Engineer: This site asks for two things at once. It is a mostly helical surface where greasy side chains lie among polar and charged ones, so a binder has to bury oil without leaving charges or hydrogen-bonding groups badly matched. The target is the Retrovirus-related Pol polyprotein from transposon TNT 1-94, from Pentapetalae, possibly just one domain of it.

Target sequence: MRQKHQGSTKVKRAQLQALRREFELLTMKEGEKVDIFLGRALSMVNKMKSNGENMEQSMVVSKILRSLTSKYNYIVCSIEESNDLSSLTLDELHGSLLVHEQRMQEQSVEEQVLKISQDESLGQGRG

The binder is a 63-residue minibinder.

Starting binder: MTEEEKREILANLSRPEIALQIFIIEYQDNPDPSEDDEEEFYKAMDEADELQEMIEKLEEEEQ

Modelled complex:
């Protein structure tokens, strides 16, 4: 084995350890969109796999489910109770999370519209 | 930049990035990838890195 090749292995191992720590700490931030969170998560997974980490799709799915904010508790529980996580694809998980996020956004927009209408009746700008 | 404009830009970057990341995962899990898949894999890796960098920079510029 060449010394140069062995040094490359040490660099990959150091990068992998940093990625593992970052991945362990990965959580969805409050207010973060599914696509932003999932992009961060999958990027880490791909970098870890490129550095030699053995990651089954089910392990990735499980980490994502554990890392979502509490707003997703219902869909997380539903997925975990009704699915074999070893057979759930990332596309299927992504789609389910997007549907749930859209429903929450529609509810939030409705609340904002009601709030804006109430503010207009009380404090319409004098400008 | 408004929050709505930032959200739209992030969506336009993140949606294609996620598709690339999933493809890259599936390629790395494939025990017998085709030569065409291998070429697509390297292109996807490069593009995904570029998109993620743009997303990270935009998020760091909190406006």
């Amino acid at each position: 084995m060449r010394q140069k090749h062995q040094g490359s292995t040490k660099v990959k191992r150091a990068q992998l350890q940093a990625l593992r720590r970052e991945f362990e700490l990965l959580t969805m931030k409050e207010g973060e969109k599914v696509d932003i969170f999932l992009g961060r998560a999958l990027s880490m997974v791909n970098k870890m796999k490129s550095n030699g980490e053995n990651m089954e799709q089910s392990m990735v799915v499980s980490k994502i489910l554990r890392s979502l904010t509490s707003k997703y508790n219902y869909i997380v529980c539903s997925i975990e109770e009704s699915n074999d996580l070893s057979s759930l694809t990332l596309d299927e998980l992504h789609g389910s999370l997007l549907v749930h996020e859209q429903r929450m956004q529609e509810q939030s927009v409705e609340e904002q519209v009601l709030k804006i209408s109430q503010d207009e009746s009380l404090g319409q700008g004098r400008g | 930049m408004t929050e709505e404009e930032k959200r739209e830009i992030l969506a336009n970057l993140s949606r294609p990035e996620i598709a690339l990341q999933i493809f890259i995962i599936e390629y790395q899990d494939n025990p017998d990838p085709s030569e065409d898949d291998e070429e697509e894999f390297y292109k996807a890796m490069d593009e995904a890195d570029e998109l993620q960098e743009m997303i990270e920079k935009l998020e760091e510029e909190e406006q």

Each step tries its replacements on the incumbent, the best design so far. What should I keep in mind about the evidence?

Analyst: Nobody has measured binding here; the structures and the effects alike come out of a structure prediction model. In the starting model the binder's first helix does most of the work. Its Ile18 and Ile25 meet greasy target residues such as Leu38 and Leu90, while Arg15 pairs with the target's Asp35 and Asp29 with its Lys49.

Engineer: The first step is isoleucine 18 to valine, in the first helix. Does this variant hold on to the target more tightly?

Analyst: Seemingly yes, by prediction, and it becomes the incumbent. Val18 touches the same target residues as Ile18 did: Asp35, Leu38 and His94. Binder Arg15 now also packs against Asp35 and reaches Leu98. Perhaps the smaller side chain simply fits better here, since it gives up none of those contacts.

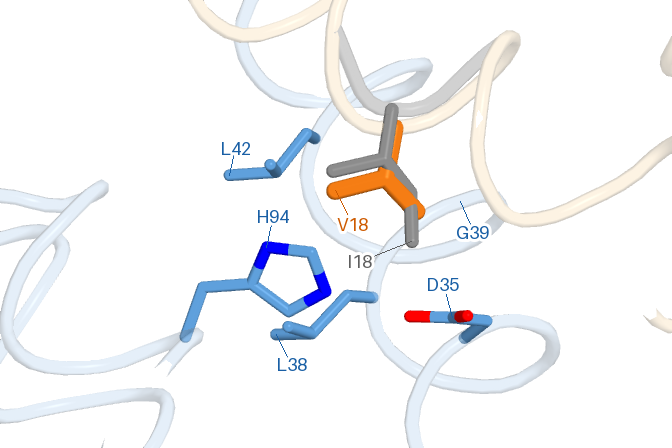
Isoleucine 18 to valine, with the old side chain gray, the new one orange and the target's residues, including Asp35, Leu38 and His94, blue. Throughout, dashed lines are the polar contacts of just the one model drawn; the text counts only contacts that most of the models share.

Engineer: The second step combines isoleucine 25 to lysine in the first helix with glutamine 52 to leucine and isoleucine 55 to leucine in the second. Classify the effect on interface affinity: enhancing, neutral, or detrimental?

Analyst: Detrimental, and heavily so in the prediction; the incumbent stays. Ile25 had packed among the target's Leu42, Val45, Asn46 and Leu90, Gln52 had hydrogen-bonded to Ser43, and Ile55 had only grazed Ile36. The model can't settle the variant on the target, so there are no new contacts to compare. A charged lysine in a greasy pocket is a likely contributor, but the three changes aren't separated.

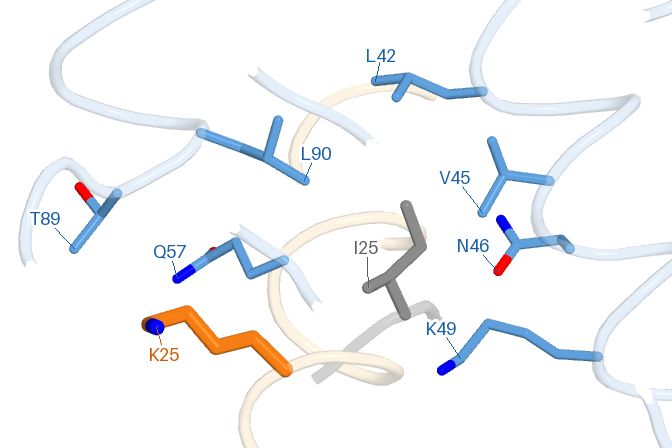
Isoleucine 25 to lysine, laid onto the earlier design's pose, near the target's Leu42, Val45, Asn46 and Leu90.

Engineer: The third step changes three first-helix positions: serine 14 to alanine, glutamate 17 to arginine and glutamine 28 to histidine. Would you tell me whether this variant is a gain or a loss for binding, in your view?

Analyst: Seemingly neither; the prediction is a wash, and the incumbent stays. Ala14 still packs on the target's Asp35. Arg17 only grazes Gly39 and Ser43, where Glu17 had packed on Gly39. His28 keeps its packing on Lys49 but loses Gln28's hydrogen bonds to Asn46 and Ser50. Elsewhere, binder Gln21 trades its side-chain bond with Asn46 for one to the backbone of Gly39. Gains and losses may roughly cancel.

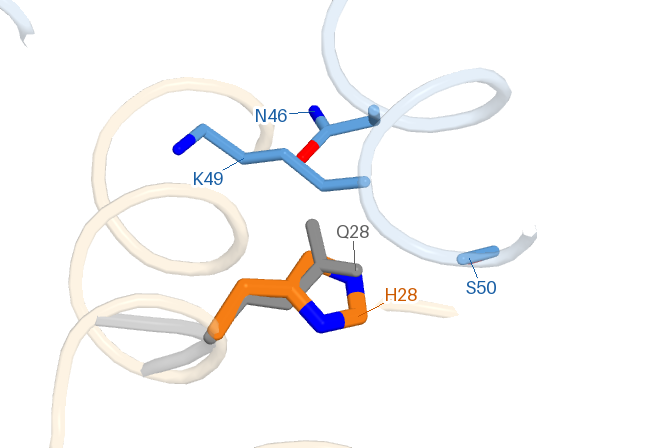
Glutamine 28 to histidine, beside the target's Asn46, Lys49 and Ser50.

Engineer: The fourth step takes arginine 15 to leucine in the first helix, with methionine 45 to tryptophan and glutamine 52 to glutamate in the second. Does the variant grip the target more tightly?

Analyst: Seemingly not; its predicted grip loosens greatly, and the incumbent stays. Arg15 had formed a salt bridge with the target's Asp35 and packed on Leu98. Gln52 had bonded to Ser43, and Met45 had only brushed Ser50. The variant has no reliable placement. Leucine can't replace arginine's charge opposite Asp35, which may matter, but the trio hides each change's share.

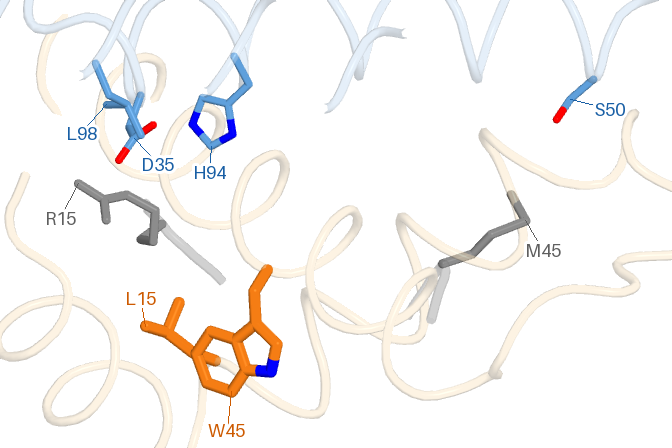
Arginine 15 to leucine and methionine 45 to tryptophan, laid onto the earlier design's pose, near the target's Asp35, Ser50 and Leu98.

Engineer: The fifth step stays in the first helix: leucine 20 to aspartate, isoleucine 25 to phenylalanine and aspartate 29 to asparagine. Enhancing, neutral, or detrimental for affinity?

Analyst: Enhancing, by prediction, and all three replacements carry forward. Phe25 keeps the target's Val45 and Leu90, gives up packing on Leu42 and Asn46, and adds Lys49, Gln57 and Val60. Asn29 swaps a salt bridge with Lys49 for a hydrogen bond. Position 20 has no steady target contact before or after. The larger aromatic ring, with its wider reach, is a plausible source of the gain, though nothing isolates it.

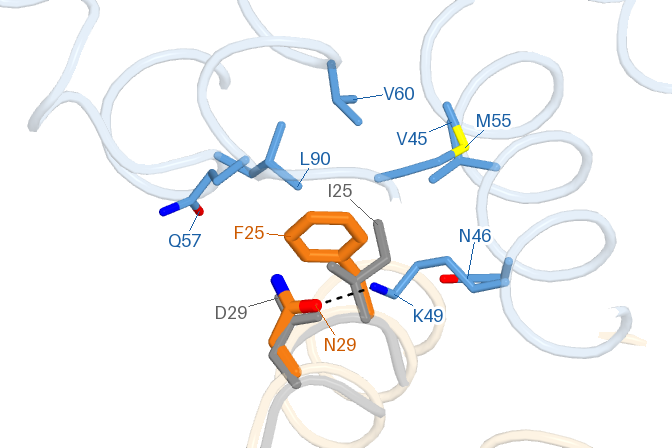
Isoleucine 25 to phenylalanine and aspartate 29 to asparagine, near the target's Val45, Lys49, Gln57, Val60 and Leu90.

Engineer: The sixth step is a single replacement in the first helix, glutamate 26 to asparagine. A gain or a loss for binding, in your view?

Analyst: Seemingly a loss, and a large one in the prediction; the incumbent stays. Glu26 barely met the target's Asp91, and the variant's pose is too uncertain to read. Removing a negative charge near another might have been expected to help, so the contacts don't explain this result.

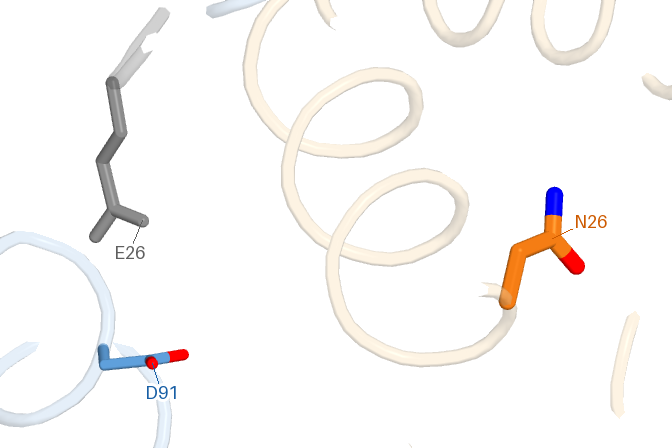
Glutamate 26 to asparagine, laid onto the earlier design's pose, near the target's Asp91.

Engineer: The seventh step tests glutamine 52 to glutamate by itself, in the second helix. Does this variant hold on more tightly?

Analyst: Seemingly not; the predicted grip weakens greatly, and the incumbent stays. Gln52 had hydrogen-bonded to the target's Ser43, and the model finds no dependable pose with glutamate. The two side chains are close in size, so the added negative charge is the likely problem. The same change was part of the losing fourth step, and here it does the damage alone.

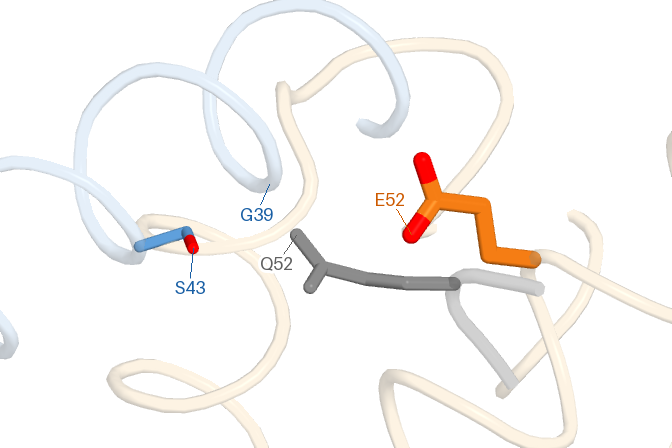
Glutamine 52 to glutamate, laid onto the earlier design's pose, near the target's Gly39 and Ser43.

Engineer: The eighth step pairs glutamine 21 to leucine and glutamine 28 to methionine, in the first helix, with phenylalanine 41 to tyrosine in the second. How do you classify its effect on affinity?

Analyst: Detrimental, by a wide predicted margin; the incumbent stays. Leu21 packs on the target's Gly39 and Leu42 and keeps its backbone bond to Asn46, but loses the side-chain bond to Asn46 and the packing on Ser43. Met28 packs on Asn46, Lys49 and Ser50 without Gln28's hydrogen bonds. Position 41 has no steady contact either way. Binder Arg15 also loses Asp35 and Leu98. Lost polar pairing may be the cost, but the blame can't be divided.

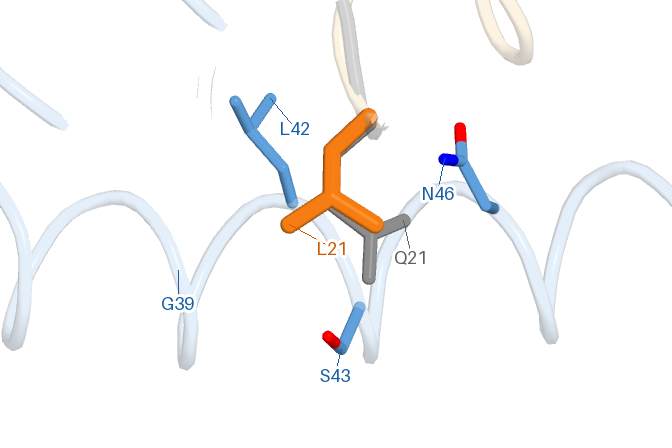
Glutamine 21 to leucine, near the target's Gly39, Leu42, Ser43 and Asn46.

Engineer: The ninth step brings glutamate 17 to histidine and glutamine 28 to methionine in the first helix, plus glutamate 59 to leucine in the second. Is it a gain or a loss, as you see it?

Analyst: Seemingly a gain, by prediction, and all three replacements join the incumbent. His17 packs on the target's Gly39, which Glu17 only grazed. Met28 packs on Asn46 and Lys49 but gives up Gln28's hydrogen bonds. Leu59, like Glu59, barely reaches Ile36. Binder Ser14 picks up Ile36, while Phe25 loses its backbone bond to Asn46. The contacts don't single out a cause. They do show that methionine 28, present in the losing eighth step, can sit in a better design.

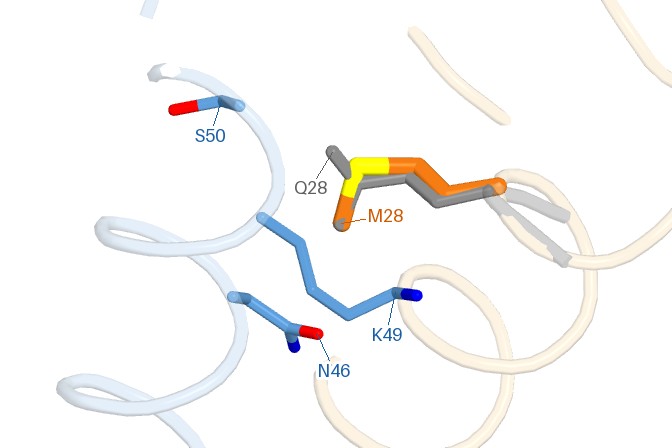
Glutamine 28 to methionine, near the target's Asn46, Lys49 and Ser50.

Engineer: The tenth step replaces arginine 15 with valine and phenylalanine 25 with leucine in the first helix, and methionine 45 with isoleucine in the second. Does it hold the target more tightly?

Analyst: Seemingly not; its predicted grip loosens greatly, and the incumbent stays. Arg15 had its salt bridge with the target's Asp35 and its packing on Leu98. Phe25 had packed on Val45, Lys49, Gln57, Val60 and Leu90. Met45 had no steady contact. No trustworthy pose remains. Losing both a charge and an aromatic ring could explain it, though not which matters more.

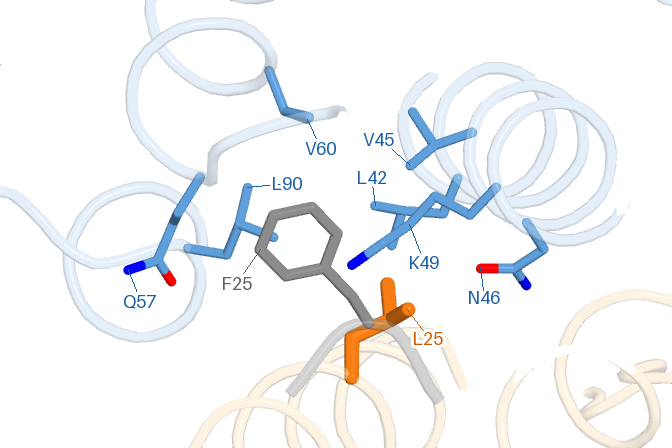
Phenylalanine 25 to leucine, near the target's Val45, Lys49, Gln57, Val60 and Leu90.

Engineer: The eleventh step puts three replacements in the first helix: glutamine 21 to isoleucine, phenylalanine 25 to threonine and methionine 28 to tyrosine. Enhancing, neutral, or detrimental?

Analyst: Detrimental, and strongly so in the prediction; the incumbent stays. Thr25 hydrogen-bonds to the target's Asn46 but packs only on Leu90, far less than Phe25 covered. Ile21 keeps Leu42 and its backbone bond to Asn46, losing Ser43 and the side-chain bond. Tyr28 keeps Asn46 and Lys49 and adds Ser50. Binder Gln52 also loses its bond to Ser43. Threonine is probably too small to fill phenylalanine's space, but the effects remain mixed.

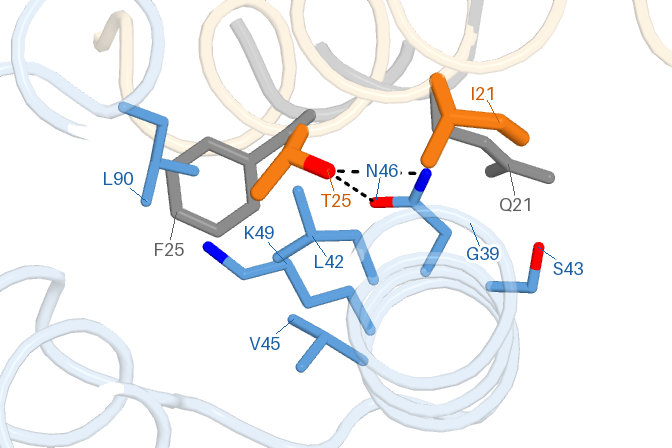
Phenylalanine 25 to threonine and glutamine 21 to isoleucine, near the target's Leu42, Ser43, Val45, Asn46 and Leu90.

Engineer: The twelfth step is isoleucine 24 to methionine, alone in the first helix. Would you call it a gain or a loss?

Analyst: Seemingly neither; the two are predicted to bind about equally, and the incumbent stays. Both side chains pack on the target's Asn46. They are similarly greasy, which probably makes them interchangeable here.

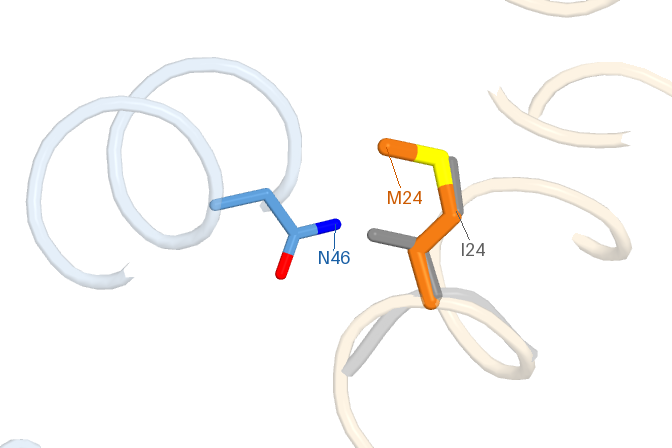
Isoleucine 24 to methionine, beside the target's Asn46.

Engineer: The thirteenth step joins leucine 10 to glycine and methionine 28 to aspartate in the first helix with aspartate 46 to serine in the second. Is the target held more tightly?

Analyst: Seemingly not; the predicted grip is much weaker, and the incumbent stays. Asp28 gains a salt bridge with the target's Lys49 but drops Asn46. Position 10 barely reaches Ile36 in both versions, and position 46 touches nothing steadily. Binder Ser14 loses Ile36. These modest shifts don't account for so large a drop. They do show that a new salt bridge is no guarantee of a better design.

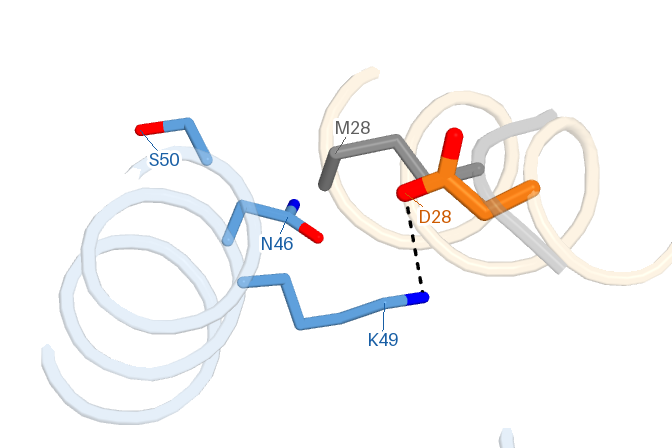
Methionine 28 to aspartate, near the target's Asn46, Lys49 and Ser50.

Engineer: The fourteenth step has leucine 10 to phenylalanine and phenylalanine 25 to serine in the first helix, and aspartate 49 to tyrosine in the second. What is the effect on affinity?

Analyst: Detrimental, with a large predicted drop; the incumbent stays. Phe25 had covered the target's Val45, Lys49, Gln57, Val60 and Leu90. Leu10 had barely met Ile36, and Asp49 had no steady contact. The variant can't be placed with confidence. Small, polar serine probably leaves the greasy pocket unfilled, though its companions may contribute.

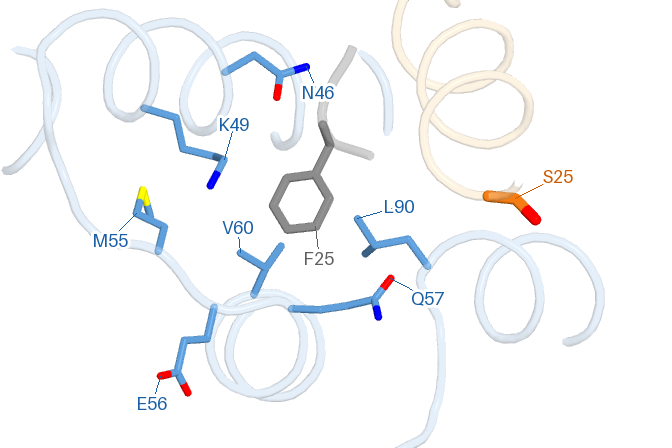
Phenylalanine 25 to serine, laid onto the earlier design's pose, near the target's Val60, Leu90, Lys49 and Gln57.

Engineer: The fifteenth step is arginine 15 to histidine in the first helix, with aspartate 49 to glutamate and glutamate 62 to valine in the second. Gain or loss, in your view?

Analyst: Seemingly neither; the prediction comes out level, and the incumbent stays. His15 hydrogen-bonds to the target's Asp35 but loses Arg15's salt bridge and its packing on Leu98. Positions 49 and 62 have no steady contact before or after. Keeping a polar partner for Asp35 may be what limits the damage.

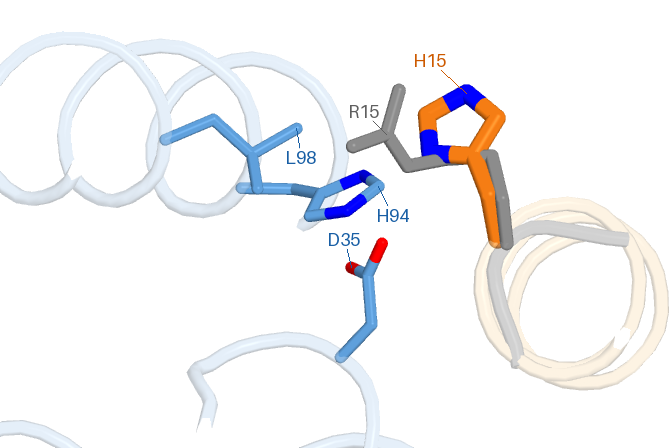
Arginine 15 to histidine, near the target's Asp35, His94 and Leu98.

Engineer: The sixteenth step changes the first helix at three places: arginine 15 to tyrosine, isoleucine 24 to glutamine and phenylalanine 25 to serine. Does this one grip more tightly?

Analyst: Seemingly not; the predicted grip falls away sharply, and the incumbent stays. Arg15's contacts with the target's Asp35 and Leu98, Ile24's packing on Asn46 and Phe25's broad greasy contact are all replaced at once, and no confident placement results. Loss of the ring at 25 is again a reasonable suspect, but not the only one.

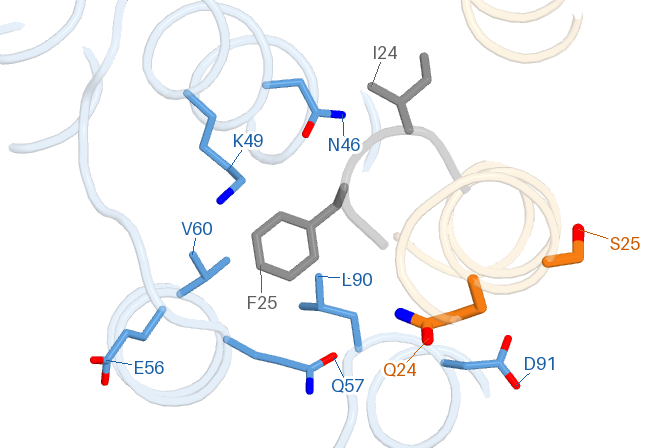
Phenylalanine 25 to serine and isoleucine 24 to glutamine, laid onto the earlier design's pose, near the target's Asn46, Lys49, Val60 and Leu90.

Engineer: The seventeenth step returns to glutamate 26 to asparagine, now on the newer incumbent. Enhancing, neutral, or detrimental?

Analyst: Neutral, by prediction; the incumbent stays. Glu26 has no steady target contact in this design, and Asn26 only grazes Gln57 and Asp91, while binder Ile22 gains packing on Asp91. The same replacement looked very costly in the sixth step, before positions 17, 28 and 59 changed. Its effect seems to depend on the surrounding design, and the contacts don't say why.

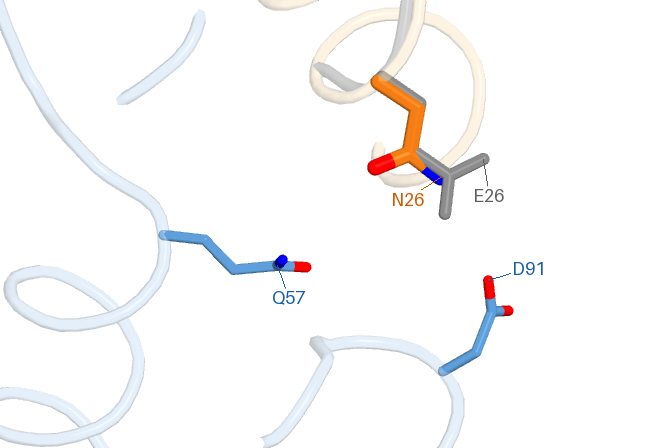
Glutamate 26 to asparagine, near the target's Gln57 and Asp91.

Engineer: Which design stands at the end?

Analyst: The one from the ninth step. It carries valine 18, aspartate 20, phenylalanine 25, asparagine 29, histidine 17, methionine 28 and leucine 59, and is predicted to bind far better than the start.

Final binder: MTEEEKREILANLSRPHVADQIFIFEYMNNPDPSEDDEEEFYKAMDEADELQEMIEKLLEEEQ

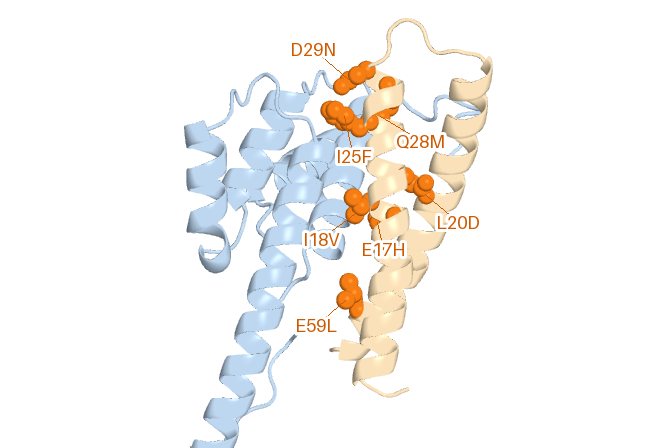
The whole final complex, with the target pale blue, the binder pale orange and the side chains that differ from the start shown as orange spheres.

Engineer: So what does this target want from a binder?

Analyst: The predictions favor a first helix that carries most of the interface. Position 25 wants a large aromatic side chain against the target's Val45, Val60 and Leu90. Phenylalanine arrived in a winning trio, while lysine, leucine, threonine and serine all appeared in heavy losses, always with company. Position 18 suits a compact greasy residue, and valine's gain there was earned alone.

Around that core, polar matching matters. Position 15 favors arginine facing Asp35. Histidine, in a trio, came out level, whereas leucine, valine and tyrosine sat in losing combinations. Glutamine at 21 bonds with Asn46, and leucine and isoleucine there both came with losses, again not isolated. Glutamine 52, the second helix's main contribution, faces Ser43. Glutamate there is the clearest thing to avoid, since it fails alone.

Other positions are looser. Position 24 accepts isoleucine or methionine. Methionine 28 appeared in both a winning and a losing trio, histidine there came out level, and tyrosine and aspartate fell in losing sets. Histidine 17 against Gly39 and asparagine 29 with Lys49 belong to winning trios, so their own worth is unproven. Position 26 gives no fixed rule. The predictions favor keeping the aromatic core and its polar partners, and retesting the peripheral changes one at a time.